Scientist: The target is an IS110 family transposase from Lactobacillaceae: MHVLGIDVSRGRSSCALLYDHRVVTEFPIVHNKSGLSNLQSVIKNDPGVLPIFETTGVYSRVLAQFFNDLGIAYLEINPLEASIRMAGLRRQKTDRSDAIRLALLGIN
The starting antibody Fv, numbered sequentially along each chain, is: VH: EVQLVESGGGLVKPGGSLKLSCAASGFTFSDYAMSWVRQSPEKRLEWVATIIAYSKVAYYPDSVKGRFTISRDNAKNTLYLQMSSLRSDDTAIYYCTRQPLAKNYFDYWGQGTILTVSS VL: DIVVTQSPKFMSTSAGDRVSITCKARQDVGTQFNWYQQKPGQSPKLLIYRASNRYTGVPDRFTGSGSGTDFTLTISSVQSEDVADYFCQQQFSFFGTFGAGTKLELK

Predicted starting complex, target first:
């Protein structure tokens, strides 16, 4: 299962691509034309990938609109649900990013 | 102790085919993405293919897409590049490279194998 | 493909000099930017990753800097063993492009 965890921030996102439970690559994007074009390039080469991110407001709506415009299926997680489920992952003593933790939620 | 040894280069006519090999040792091969990068006679470096760990997913630039196929045999610790419809501008040294998981750089390079495409 | 422009193409300098090599990406690549060194007769070797991190064994005189579109490799005191070709590279996920290279020579 191919999942792209997207940790949305103000005007930027940190992304992690996982195949099953393995981190394949990580990369940042900026929420502008150039950054979204780069994101599209990753997804175009892996058409089975499922993007996953929290619904965080205006900054996550940029991503939702981008995926809707391209006809790409994605998963938005309620912030409260994500916070609860990710708290267990954060208690593990690892240097894993929240983008990886979001992707792991999508695999389960 | 990481070693990458390329082989299979040679002289080929335009339109021809050739398969390159890269023998890997000194690391757990199946845990790494593996790539081919070529260097032209003008010393320009160009990434040409990547195959990720534990998957059949491969990535190519438009310059070689449809003509080159990267594959791997994890049981033999060997990376391959099957090239077809070769052109004179494919003439280069072909390097086998390793990419650590979740990293966006090539940390080890082989010594390269030479492909010459000439009439 | 993200085009990367590297300058200068050639640099002739004296031992002990401070030199800088610059690269410009046509698109914002954050810090996903690397530098490679290729000594005569050898394959390339990783020098700097993620814009500013020295790879294992790289001397302190090599410094990478920049983010977004503009990146610089600085050698604070050039030594004879630094005679090489230097290549910058953006790598967004698996999609990498290299600068055209800079040949560093000693006078």
């Amino acid at each position: 299962m191919h999942v792209l965890g997207i940790d949305v921030s103000r005007g930027r996102s940190s992304c992690a691509l996982l195949y099953d439970h393995r981190v394949v690559t990580e990369f940042p994007i900026v929420h502008n034309k150039s950054g979204l074009s780069n994101l599209q390039s990753v997804i175009k080469n892996d058409p089975g990938v499922l993007p996953i991110f929290e619904t965080t407001g205006v900054y996550s709506r940029v991503l939702a609109q981008f995926f809707n415009d391209l006809g790409i299926a994605y998963l938005e997680i309620n912030p409260l649900e994500a916070s609860i489920r990710m708290a267990g992952l954060r208690r593990q003593k690892t240097d894993r990013s929240d983008a990886i933790r979001l992707a792991l939620l999508g695999i389960n | 102790e990481v070693q990458l040894v390329e082989s299979g280069g040679g002289l080929v006519k335009p339109g021809g085919s050739l398969k390159l090999s890269c023998a890997a040792s000194g690391f757990t091969f199946s845990d790494y993405a593996m790539s081919w990068v070529r260097q032209s006679p003008e010393k320009r470096l160009e990434w040409v293919a990547t195959i990720i760990a534990y998957s059949k997913v491969a990535y190519y630039p438009d310059s070689v897409k449809g003509r080159f196929t990267i594959s791997r045999d994890n049981a033999k610790n060997t990376l391959y590049l099957q090239m077809s419809s070769l052109r004179s501008d494919d003439t280069a040294i072909y390097y086998c490279t390793r990419q650590p998981l979740a990293k966006n750089y090539f940390d080890y390079w082989g010594q390269g194998t030479i492909l010459t495409v000439s009439s | 493909d993200i085009v990367v422009t590297q300058s200068p193409k050639f640099m002739s300098t004296s031992a002990g000099d401070r030199v800088s090599i610059t690269c410009k990406a046509r698109q914002d690549v954050g810090t996903q930017f690397n530098w490679y060194q290729q000594k005569p007769g050898q394959s390339p070797k990783l020098l700097i990753y993620r814009a500013s991190n020295r790879y294992t064994g790289v001397p302190d005189r090599f410094t990478g800097s920049g983010s977004g579109t503009d990146f610089t490799l600085t050698i604070s005191s050039v030594q004879s063993e630094d005679v090489a070709d230097y290549f910058c590279q953006q790598q967004f996920s698996f999609f990498g492009t290299f600068g055209a290279g800079t040949k560093l020579e000693l006078k």

Colleague: Every effect on binding here is computed from a predicted structure of the interface, and none is measured.

Scientist: What do heavy Y59F in CDR-H2 and light F92I in CDR-L3 do?

Colleague: They are predicted to diminish binding sharply. In the starting reference, heavy Tyr59 hydrogen-bonds to target Tyr19, and light Phe92 lies against target Phe27, Ile29, Asn38 and Val42. Losing the hydroxyl or the ring could matter, but the mutant has no reliable pose to explain it.

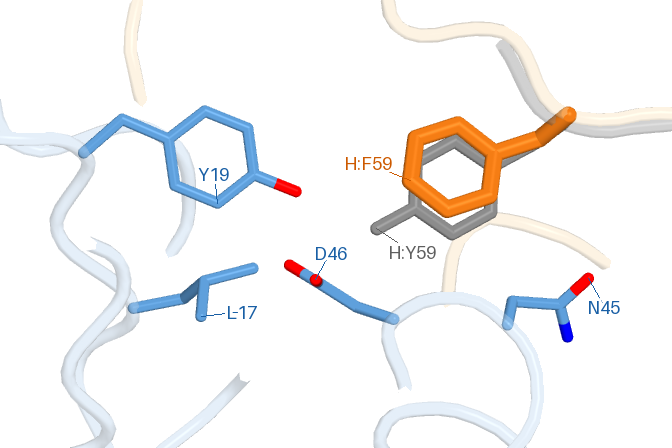
Heavy Y59F is overlaid on the earlier pose, old side chain gray and new orange, with target Leu17, Tyr19, Asn45 and Asp46 in blue. These views use one predicted model apiece and draw its polar contacts as dashes; the text follows the consensus of the predictions, so the two can differ.

Scientist: And heavy V57L in CDR-H2 with light F94L in CDR-L3?

Colleague: Predicted binding falls steeply. Heavy Val57 touches target Tyr19, while light Phe94 covers strand residues Val24 and Thr25. The leucines may fit poorly despite being hydrophobic, though their placement is uncertain.

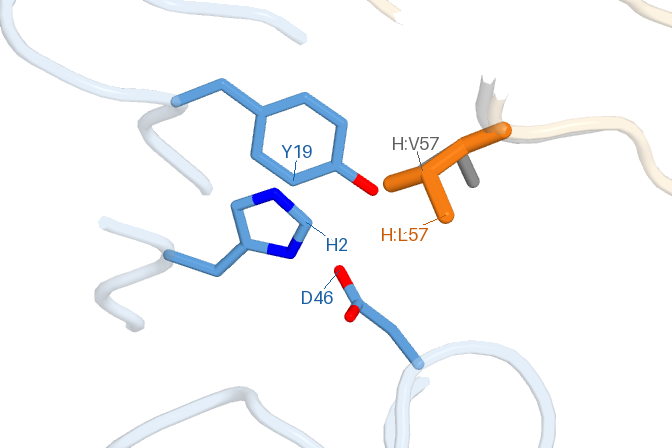
Heavy V57L is superimposed on the earlier pose near target His2, Tyr19 and Asp46.

Scientist: What about heavy A33N in CDR-H1 with light F95Y in CDR-L3?

Colleague: That is predicted to boost binding greatly, and becomes the reference. Heavy Ala33 has no stable contact, whereas asparagine hydrogen-bonds to the target's Val24 backbone. Light Tyr95 keeps the contact with helical target Ser41 and bonds to its backbone, as heavy Tyr59 now does with target Val42. Satisfying exposed backbone groups plausibly helps.

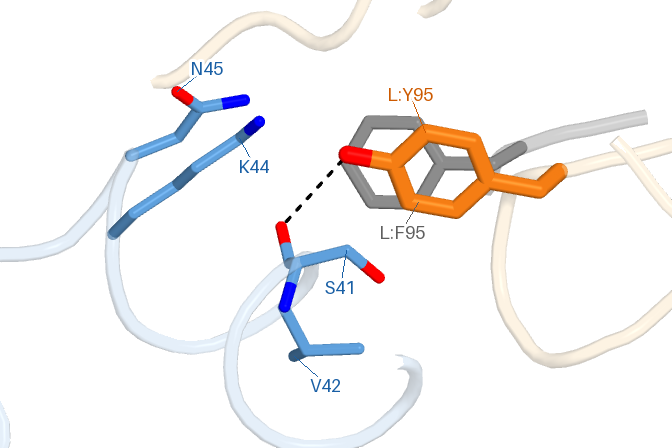
Light F95Y appears beside target Ser41, Val42, Lys44 and Asn45.

Scientist: How do heavy A53V and V57A, both in CDR-H2, fare?

Colleague: They are predicted to diminish binding severely. Heavy position 53 loses its faint contact, position 57 shifts from target Asp46 to Tyr19, and heavy Tyr59 loses its backbone bond. The loop may sit less well against the helix.

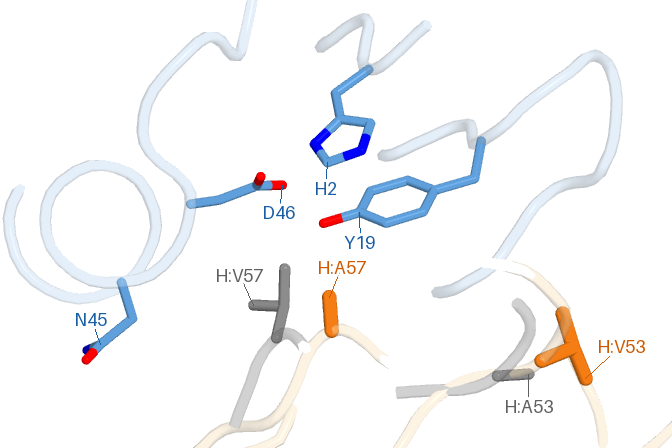
Heavy V57A and A53V are shown with target His2, Tyr19, Asn45 and Asp46.

Scientist: Take heavy Y59S with light S93T, in CDR-L3.

Colleague: A large predicted loss follows, with no dependable pose. In the reference, heavy Tyr59 rests on target Val42 and Asn45, and light Ser93 bonds to target Thr25. Serine probably lacks tyrosine's reach, although the threonine could also contribute.

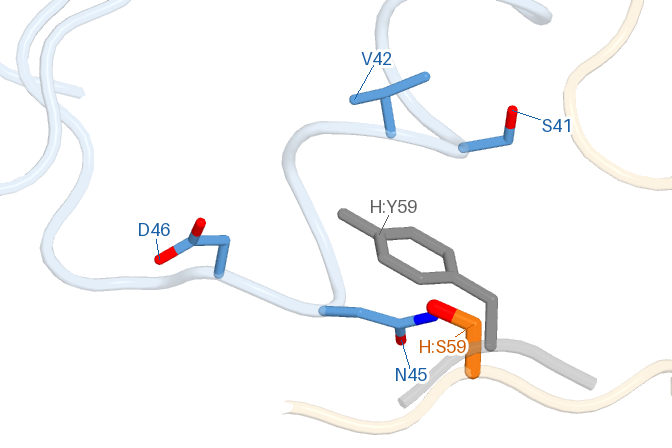
Heavy Y59S is overlaid on the earlier pose beside target Ser41, Val42, Asn45 and Asp46.

Scientist: What happens with heavy A102P in CDR-H3 and the reversion light Y95F?

Colleague: Predicted binding gets a boost, making this the reference. Heavy Ala102 touches target Val23 and pairs with the Val24 backbone. Proline lacks an amide hydrogen and that bond goes, but its ring lies along Val23, Thr25 and Glu26, perhaps also stiffening the loop. Light Phe95 gives up its hydrogen bond and contacts target Ser41 and Val42.

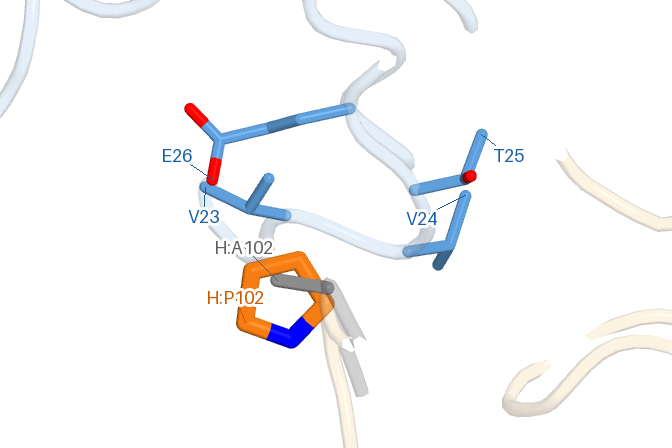
Heavy A102P is shown along target Val23, Val24, Thr25 and Glu26.

Scientist: And heavy Y54V in CDR-H2 with light S93A?

Colleague: Predicted binding is essentially unchanged, so the reference stands. Heavy position 54 keeps target Arg22 and trades Val24 for Tyr19. Light Ala93 still touches target Phe27 but cannot bond to Thr25. That bond looks dispensable, unless the mutations offset each other.

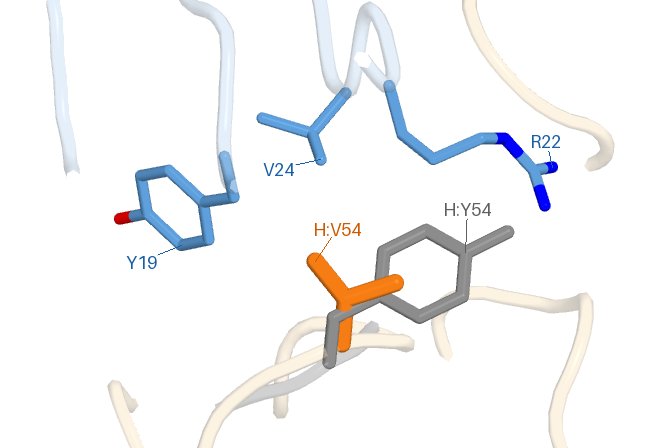
Heavy Y54V appears with target Tyr19, Arg22 and Val24.

Scientist: Suppose light S93A comes with heavy I52V, in CDR-H2.

Colleague: This pair is predicted to boost binding and becomes the reference. The smaller heavy Val52 retains isoleucine's contacts with target Tyr19 and Val24, while light Ala93 again keeps only Phe27. The contacts don't explain the gain.

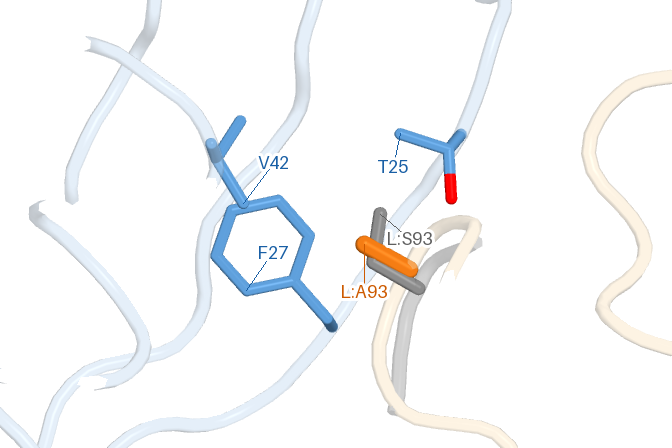
Light S93A is shown near target Thr25, Phe27 and Val42.

Scientist: What of heavy V57K and P102T?

Colleague: Expected binding is much diminished. Heavy Lys57 adds target His2 and Tyr19 to its Asp46 contact, without a salt bridge, while heavy Thr102 loses target Thr25. Hydrogen bonds from heavy Tyr54, Ala58 and Asn104 also vanish, suggesting a wider disturbance.

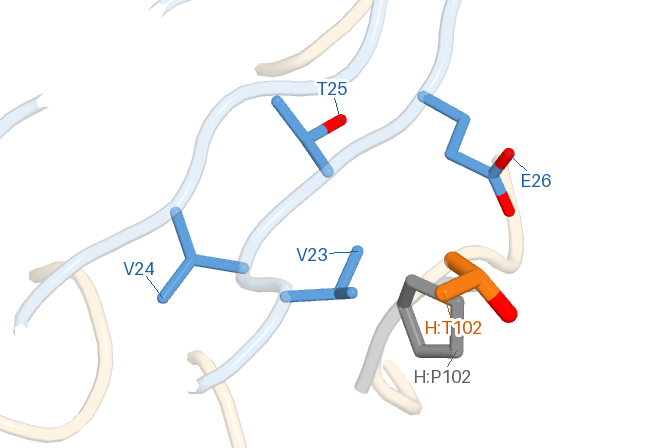
Heavy P102T is drawn against target Val23, Val24, Thr25 and Glu26.

Scientist: How about heavy S55G and Y59W, both in CDR-H2?

Colleague: They are predicted to diminish binding. Heavy Gly55 loses serine's contact with target Tyr19. Heavy Trp59 spreads onto target Leu17 and Asp46 and bonds to Tyr19 instead of the Val42 backbone. Heavy Val57 and light Phe94 change partners, so the larger ring may just displace its neighbors.

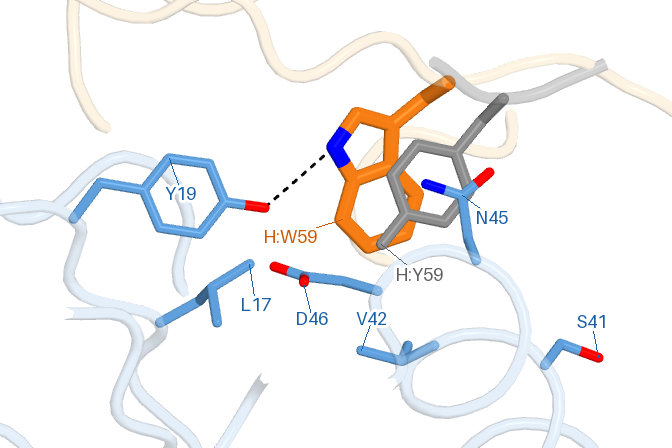
Heavy Y59W appears among target Leu17, Tyr19, Ser41, Val42, Asn45 and Asp46.

Scientist: And heavy Y59V with light A93W?

Colleague: The prediction is a steep drop in binding. Heavy Val59 keeps only target Asn45. Light Trp93 extends from target Phe27 to Val42 and Asn45, while light Phe95 loses Ser41 and heavy Ala58 loses its bond to Asn45. The bulky indole seems a poor substitute for tyrosine's hold on the helix.

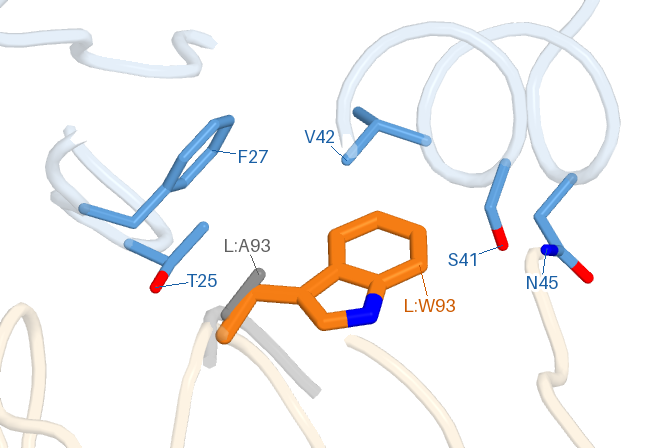
Light A93W is shown with target Thr25, Phe27, Ser41, Val42 and Asn45.

Scientist: What do light F92S and F94L do together?

Colleague: Binding is predicted to diminish. Light Ser92 merely grazes the target strand, giving up phenylalanine's contacts with Ile29, Asn38 and Val42. Light Leu94 keeps target Thr25 but loses Leu17. The smaller side chains probably leave hydrophobic surface uncovered.

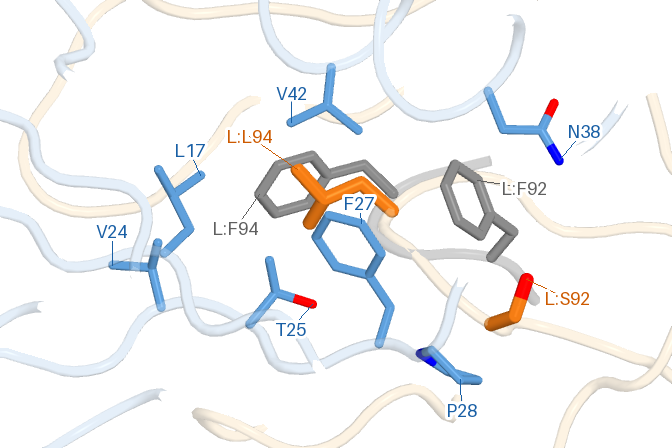
Light F92S and F94L appear with target Leu17, Val24, Thr25, Phe27, Pro28, Asn38 and Val42.

Scientist: Consider heavy S55Y with light F92W.

Colleague: They are predicted to diminish binding heavily. Heavy Tyr55 gains a hydrogen bond to target Asp20, and light Trp92 gains one to the Pro28 backbone while losing Ile29. However, heavy Pro102 leaves target Thr25 and Glu26, and light Gln32 leaves Pro28. The extra bulk may pry neighboring contacts apart.

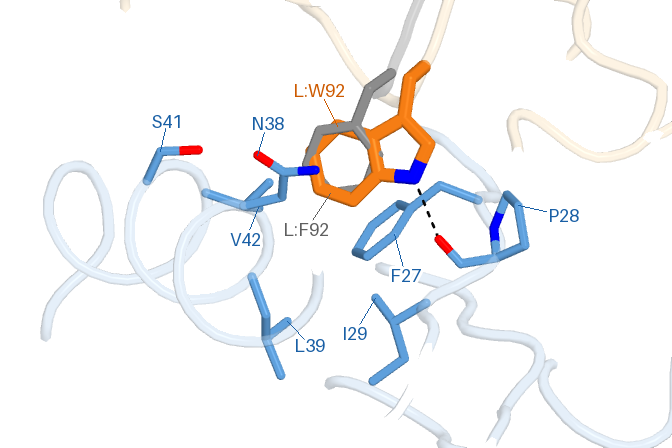
Light F92W is drawn among target Phe27, Pro28, Ile29, Asn38, Leu39, Ser41 and Val42.

Scientist: What about heavy Y54G and light A93D?

Colleague: Predicted binding falls a long way, and the pose is unreliable. Glycine removes heavy Tyr54's hydrogen bond to target Arg22 and its contact with Val24. Aspartate would put a charge beside the target's nonpolar Phe27. Either could be costly.

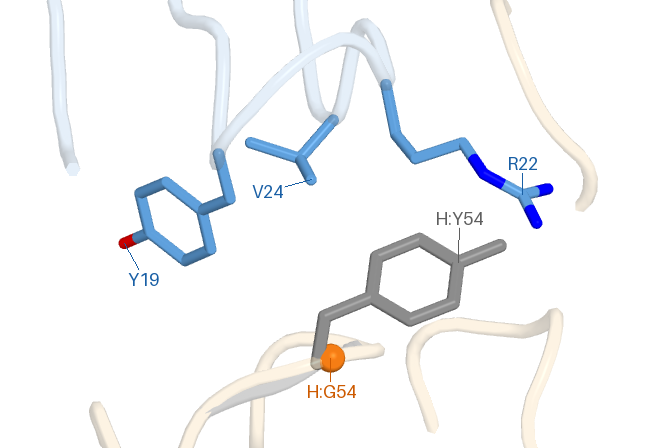
Heavy Y54G is superimposed on the earlier pose near target Tyr19, Arg22 and Val24.

Scientist: And heavy P102G with light A93P?

Colleague: That is predicted to diminish binding greatly. Heavy Gly102 only brushes the strand that proline covers, and light Pro93 scarcely reaches target Phe27. Glycine may loosen CDR-H3, while proline may distort CDR-L3.

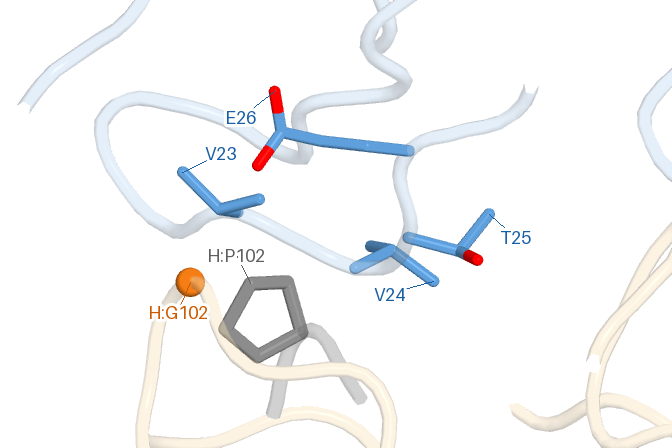
Heavy P102G is shown beside target Val23, Val24, Thr25 and Glu26.

Scientist: Which design comes out best overall?

Colleague: The one with heavy A33N, I52V and A102P plus light S93A, whose predicted binding far exceeds the start's: VH: EVQLVESGGGLVKPGGSLKLSCAASGFTFSDYNMSWVRQSPEKRLEWVATIVAYSKVAYYPDSVKGRFTISRDNAKNTLYLQMSSLRSDDTAIYYCTRQPLPKNYFDYWGQGTILTVSS VL: DIVVTQSPKFMSTSAGDRVSITCKARQDVGTQFNWYQQKPGQSPKLLIYRASNRYTGVPDRFTGSGSGTDFTLTISSVQSEDVADYFCQQQFAFFGTFGAGTKLELK

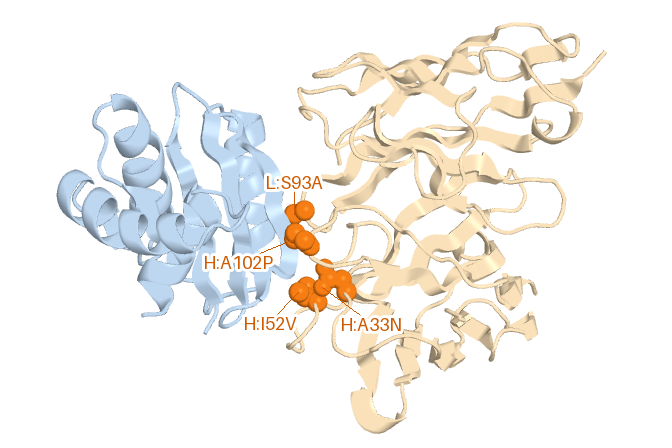
The final complex shows the target in pale blue, the binder in pale orange and side chains differing from the start as orange spheres.

Scientist: So what does this target want from a binder?

Colleague: The predictions favor close coverage of its Val23 to Pro28 strand and the neighboring helix. Along the strand, that means hydrogen bonding from heavy Asn33 and Asn104, with compact nonpolar side chains at heavy 52 and 102 and light 93. Heavy Tyr59 offers the helix both a ring and a hydroxyl, with heavy Val57 alongside. Phenylalanines at light 92, 94 and 95 cover the hydrophobic surface around target Leu17, Phe27 and Val42.

The predictions disfavor designs that replace heavy Tyr59 or Val57, resize light Phe92 or Phe94, put bulk, charge or proline at light 93, or introduce glycine at heavy 54, 55 or 102. Since the mutations come in pairs, each individual preference remains an inference.